# Fitting a minibinder to the strand edge of a DUF1508 protein

This site on a DUF1508 domain-containing protein from Enterobacteriaceae poses two chemical problems at once. An exposed β-strand offers backbone groups that need hydrogen-bond partners, while the aromatic and aliphatic side chains beside it need covering without stranding their polar neighbours away from water.

Target sequence: MCINFVISNTSHTSWTWRIVNENGETIATSSQTFETRYYCIDDAEKFQQSIPNAGFYDFAGIPIDEMNLSNGRTHKGKKPIKIA

Starting binder: SREEDVRLAVSIARHMMKRHDRFQIFVPVSTFSEREIERLYRRLRRIFRRLARAFNFSVESGIERRGGKVKLVFDFRRRPPGAPQ

All structures here were modelled, and all binding effects were predicted from those models rather than measured.

In the starting model, binder residues R22, Q24 and F26 paired through their backbones with target S31, T29 and I27. The binder's first helix laid L8, I12, H15 and M16 across the adjacent surface, and its R19 formed a salt bridge with target D43. Each variant was built on, and compared with, the best design so far, which I call the template.

## 1. M16H and P28S

Introduced into this binder, M16H and P28S were a large setback for predicted binding. The helix methionine had rested against target W17 and F47, and the strand proline against target E25 and I27. The variant could not be placed reliably, so its contacts are unknown. Making two nonpolar contacts polar plausibly did the harm.

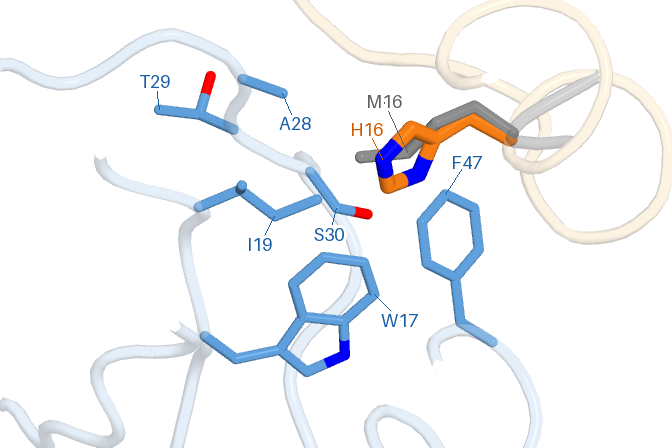
M16H laid onto the earlier pose near target W17 and F47, with the old side chain gray, the new one orange and target residues blue. Only one of the repeated predictions is pictured each time, with dashes for its possible hydrogen bonds; the text goes by what most predictions agree on, which may be fewer bonds.

## 2. H15E and H20S

The outcome of H15E with H20S was a predicted gain in binding. Like the histidine before it, binder E15 lay against target F47 and hydrogen-bonded to target S50. In the binder's loop, H20 had bonded to target S30, Q32 and D43, whereas serine kept only the S30 bond.

Meanwhile, binder M16 reached target S30, and binder R19 gained a bond to the backbone of target D43. The smaller loop residue may have let the helix settle, though neither mutation was tested alone. This variant became the template.

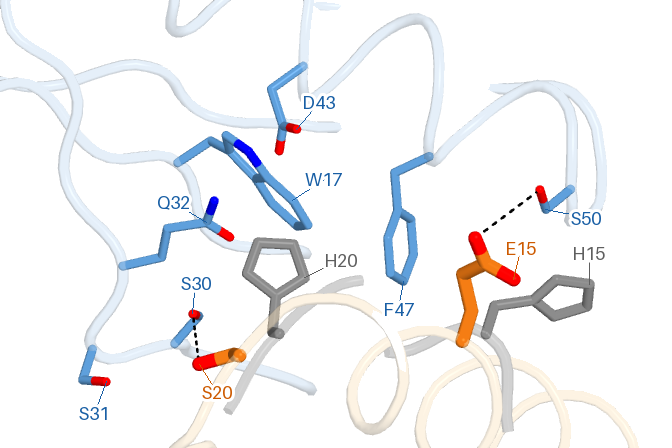
H20S and H15E with target S30, Q32, D43, F47 and S50.

## 3. D5A and P28S

Judged against the template, the predicted effect of D5A and P28S was a reduction in binding. Alanine only grazed target M1, which the aspartate had leaned on. Serine hydrogen-bonded to target E25 but gave up proline's packing against target E25 and I27. An exposed hydrogen bond competes with water, so it probably could not repay the lost contact.

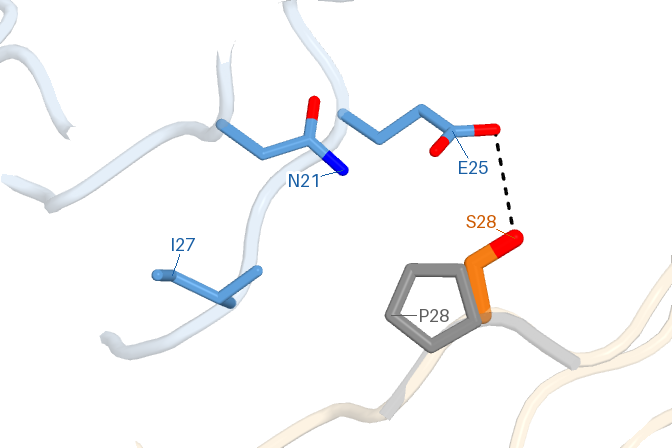
P28S with target N21, E25 and I27.

## 4. L8M and R19D

L8M and R19D together were a severe setback for modelled binding. Binder L8 had touched target M1, I3 and P52, while binder R19 had engaged target D43 and F47. Neither replacement held a lasting contact, and the binder shifted position. Aspartate is shorter than arginine and would be repelled by target D43, a likely contributor.

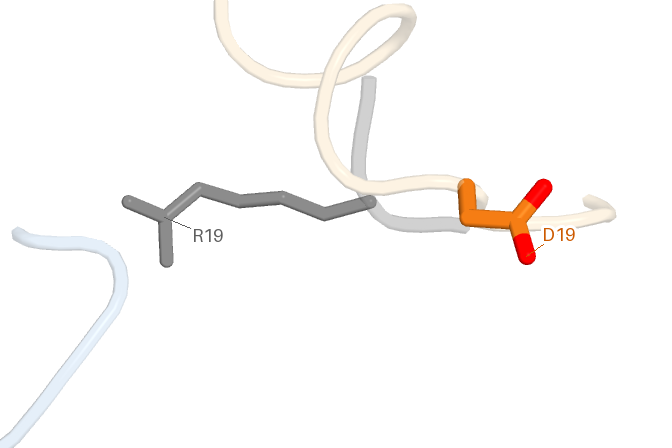
R19D, with the old binder laid onto the new pose.

## 5. E15H and M16F

The outcome of E15H with M16F was a large predicted loss of binding. Both helix positions kept their partners, with the new phenylalanine still against target W17, S30 and F47. Only the bond from binder R19 to the backbone of target D43 disappeared, so the contacts explain little. A rigid ring may fit here less comfortably than flexible methionine.

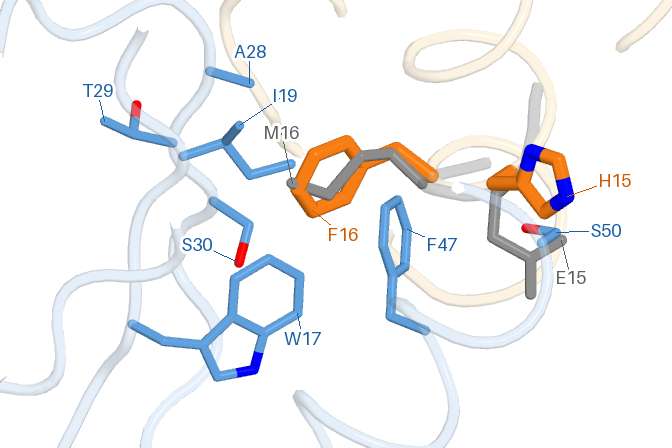
M16F and E15H with target W17, S30, F47 and S50.

## 6. M16W and R19L

Relative to the template, M16W and R19L sharply reduced computed binding. No dependable arrangement of the complex emerged. Tryptophan may have been too bulky for methionine's place by target W17 and F47, and leucine could not reproduce arginine's polar bonds to target D43.

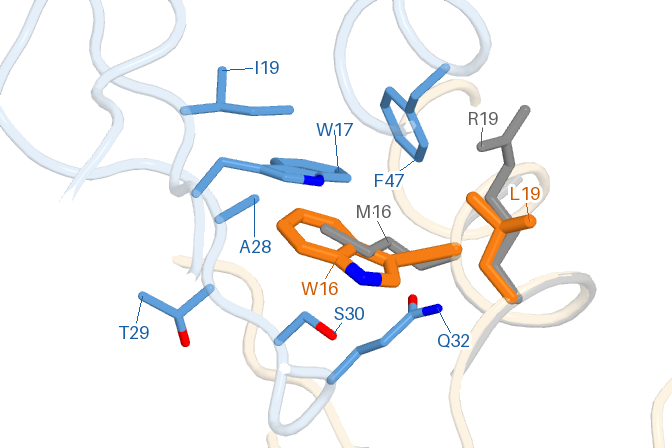
M16W and R19L laid onto the earlier pose, near target W17, Q32 and F47.

## 7. I12V and P28A

Introducing I12V and P28A was a major setback for predicted binding. On the helix, isoleucine had spanned target I19 and F47, but valine reached only F47. On the strand, alanine lost proline's contact with target I27 and scarcely met target E25. Both mutations removed carbon from the interface, probably leaving it underpacked.

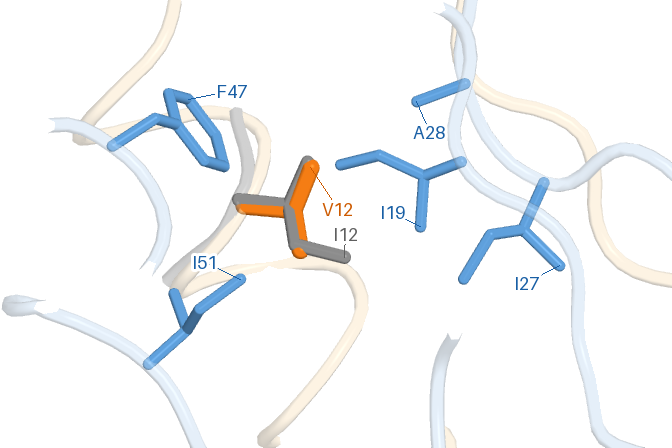
I12V with target I19, I27, F47 and I51.

## 8. M16H and P28W

The outcome of M16H with P28W was a steep loss of predicted binding. The model gave no trustworthy placement from which to read new contacts. Histidine again brought a polar ring to methionine's site by target W17 and F47, while tryptophan may have overfilled proline's spot by target E25 and I27.

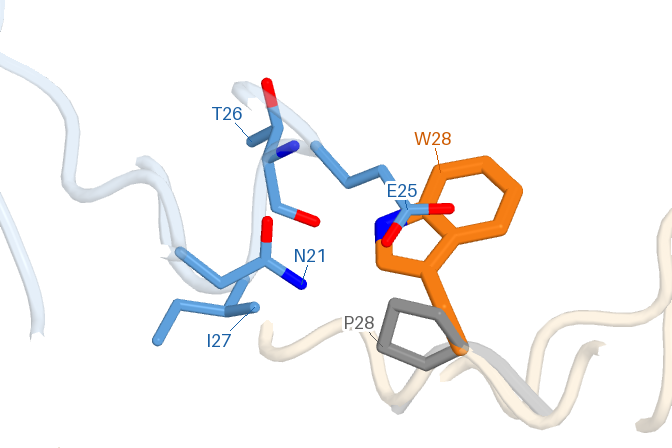
P28W laid onto the earlier pose, near target N21, E25, T26 and I27.

## 9. I12V and F26W

Against the template, the modelled effect of I12V and F26W was a large reduction in binding. Tryptophan preserved phenylalanine's contacts with target T26 and I27, including the backbone bond. However, valine only brushed target I19 and F47, and binder Q24 lost a hydrogen bond to target T29. Two poor results with I12V suggest that its missing carbon mattered, although it always had a companion mutation.

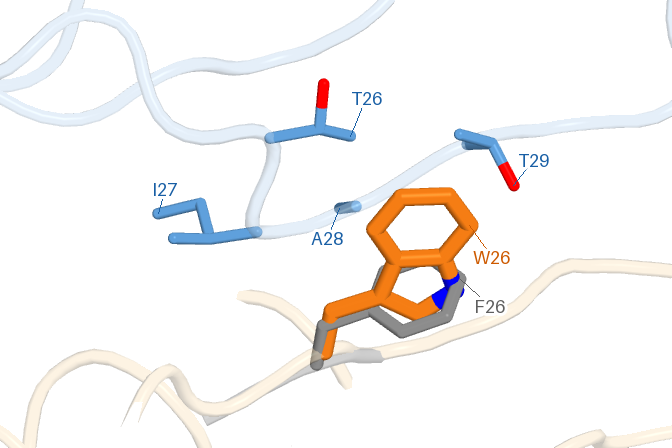
F26W with target T26, I27, A28 and T29.

## 10. S11F and R19T

In this binder, S11F and R19T set predicted binding far back. Serine had hardly reached target I51, and phenylalanine now lay against both that residue and target S50. Threonine, though, lost arginine's hold on target D43 and F47, and binder S20 and F23 both let go of target S30. These losses apparently outweighed the added packing.

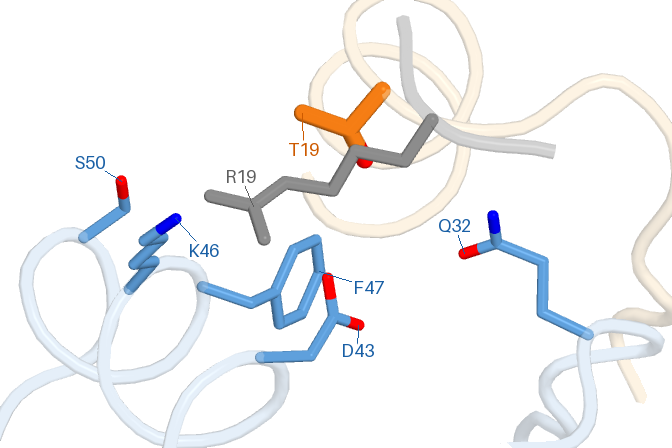
R19T with target Q32, D43, K46, F47 and S50.

## 11. L8R and P28R

The outcome of L8R with P28R was a heavy loss of computed binding, and no credible bound position was found. Leucine had covered target M1, I3 and P52, and proline had covered target E25 and I27. Two long, charged side chains presumably suited these largely nonpolar contacts poorly, despite the nearby target glutamate.

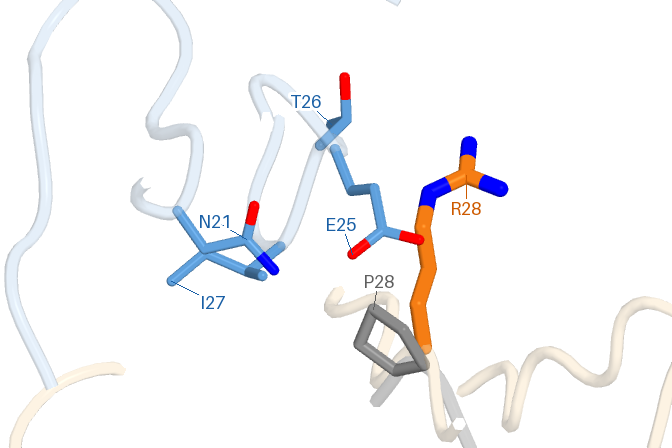
P28R laid onto the earlier pose, near target N21, E25 and I27.

## 12. A9L and S20F

Judged against the template, A9L and S20F improved predicted binding. Alanine had made no persistent contact, but leucine reached from the helix to target M1. In the loop, phenylalanine traded serine's hydrogen bond for packing against target W17, S30, S31 and Q32. Binder D5 also gained a bond to the backbone of target M1.

In exchange, binder M16 and F23 lost their packing with target S30, and binder R22 lost its backbone pairing with target S31. Burying more surface at both ends of the helix probably more than compensated. Both mutations were carried forward.

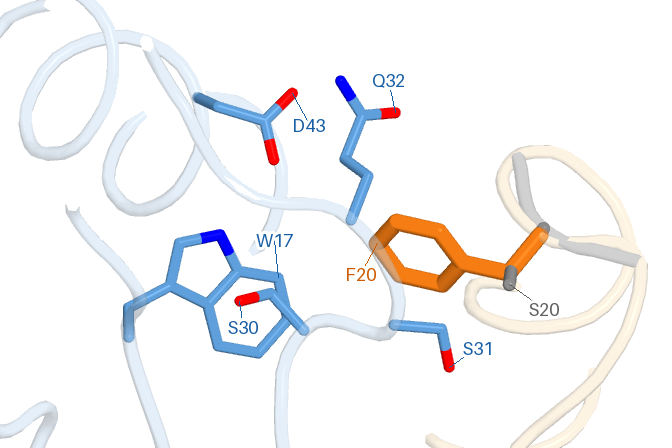
S20F with target W17, S30, S31 and Q32, the old binder laid onto the new pose.

## 13. I25L and P28Y

Placed in the binder's strand, I25L and P28Y were a setback for expected binding. Leucine, like isoleucine, only skimmed target I27 and A28. Tyrosine kept proline's contact with target E25 but not with target I27, which also lost its packing with binder F26. Uncovering that hydrophobic side chain is a reasonable explanation.

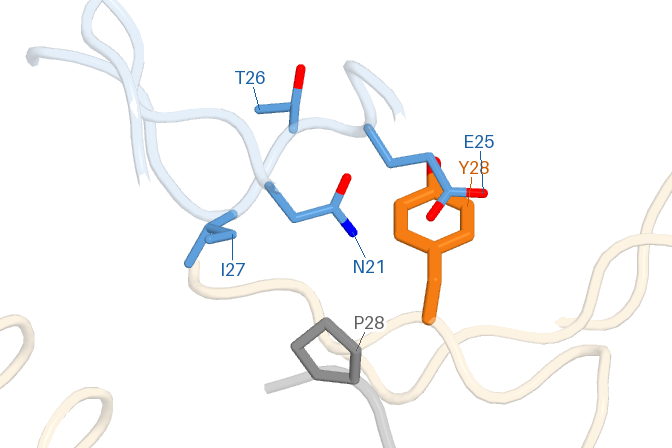
P28Y with target N21, E25, T26 and I27.

## 14. L8K and F23I

The outcome of L8K with F23I was no real change in predicted binding. Lysine lost leucine's contact with target I3 but stayed against target M1 and bonded to its backbone. Binder position 23 remained marginal to the interface.

Elsewhere, binder I12 and M16 gained packing, while binder E15 and R19 lost their polar bonds to target S50 and D43, respectively. The changes seem to have cancelled, and the template was kept.

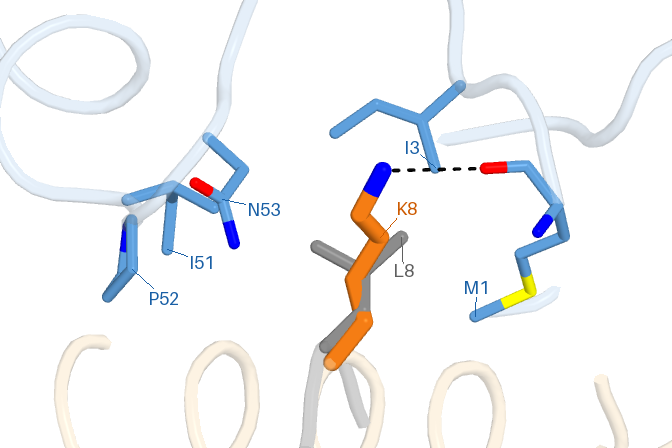
L8K with target M1, I3, I51 and P52.

## 15. E4V and R22K

Compared with the template, the computed effect of E4V and R22K on binding was neutral. Neither residue at binder position 4 engaged the target consistently. With lysine at 22, backbone pairing returned at target S31 and T29, but binder D5, L8 and L9 each lost an interaction with target M1 or I3. One end apparently tightened as the other loosened, and neither mutation was retained.

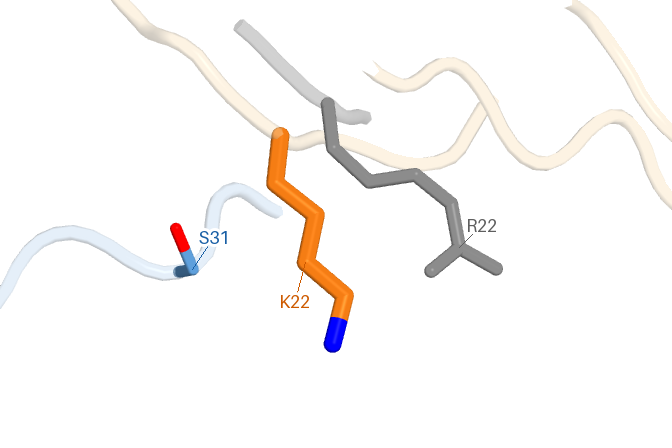
R22K with target S31.

## 16. F23L and F26I

Introduced together, F23L and F26I were an improvement for predicted binding. Leucine exchanged a glancing contact with target S31 for equally light ones with target T29 and S30. Isoleucine kept phenylalanine's packing with target T26 and I27 and the backbone bond to the latter.

Binder M16 gained contact with target A28 and T29, binder L8 lost target I3, and binder R19 left target D43 to hydrogen-bond with target S50. Isoleucine favors β-strands, and smaller side chains may have let the helix sit closer, but neither mutation can be credited alone. Both were kept.

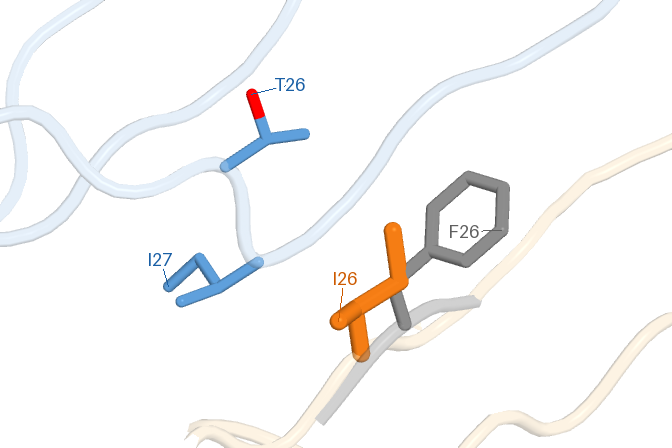
F26I with target T26 and I27.

## What this target wants from a binder

Variant 16 was the best overall, with a confidently modelled interface and far better predicted binding than the start. It carried A9L, H15E, H20F (by way of serine), F23L and F26I.

Final binder: SREEDVRLLVSIAREMMKRFDRLQIIVPVSTFSEREIERLYRRLRRIFRRLARAFNFSVESGIERRGGKVKLVFDFRRRPPGAPQ

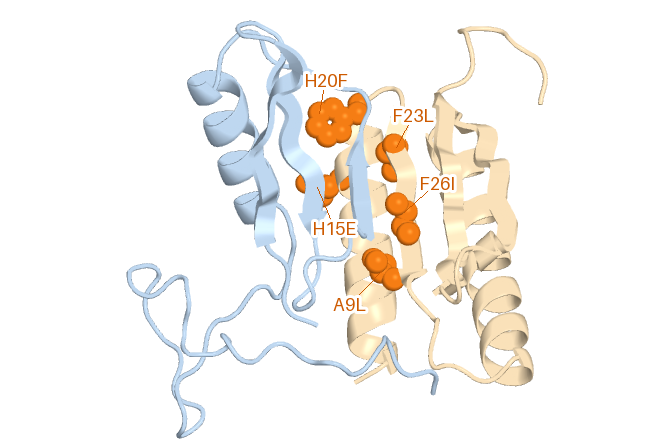
The final complex, with the target pale blue, the binder pale orange and side chains that differ from the start as orange spheres.

The predictions favor a binder strand that pairs with target S31, T29 and I27 through positions 22, 24 and 26, beside closely fitted nonpolar side chains. On the binder, that means isoleucine at 12 over target I19 and F47, flexible methionine at 16 against target W17 and F47, and compact proline at 28. Added hydrophobic bulk was favored as a pair, with leucine at 9 by target M1 and phenylalanine at loop position 20 by target W17.

The models also favor arginine at binder position 19, perhaps for its reach and choice of polar partners, since its salt bridge was dispensable. Glutamate was accommodated at 15, and lysine was tolerated at 8.

Because mutations came in pairs, the warnings for individual binder positions are inferences. The predictions argue against rings at 16, a shorter side chain at 12, short or acidic residues at 19, and replacing the proline at 28.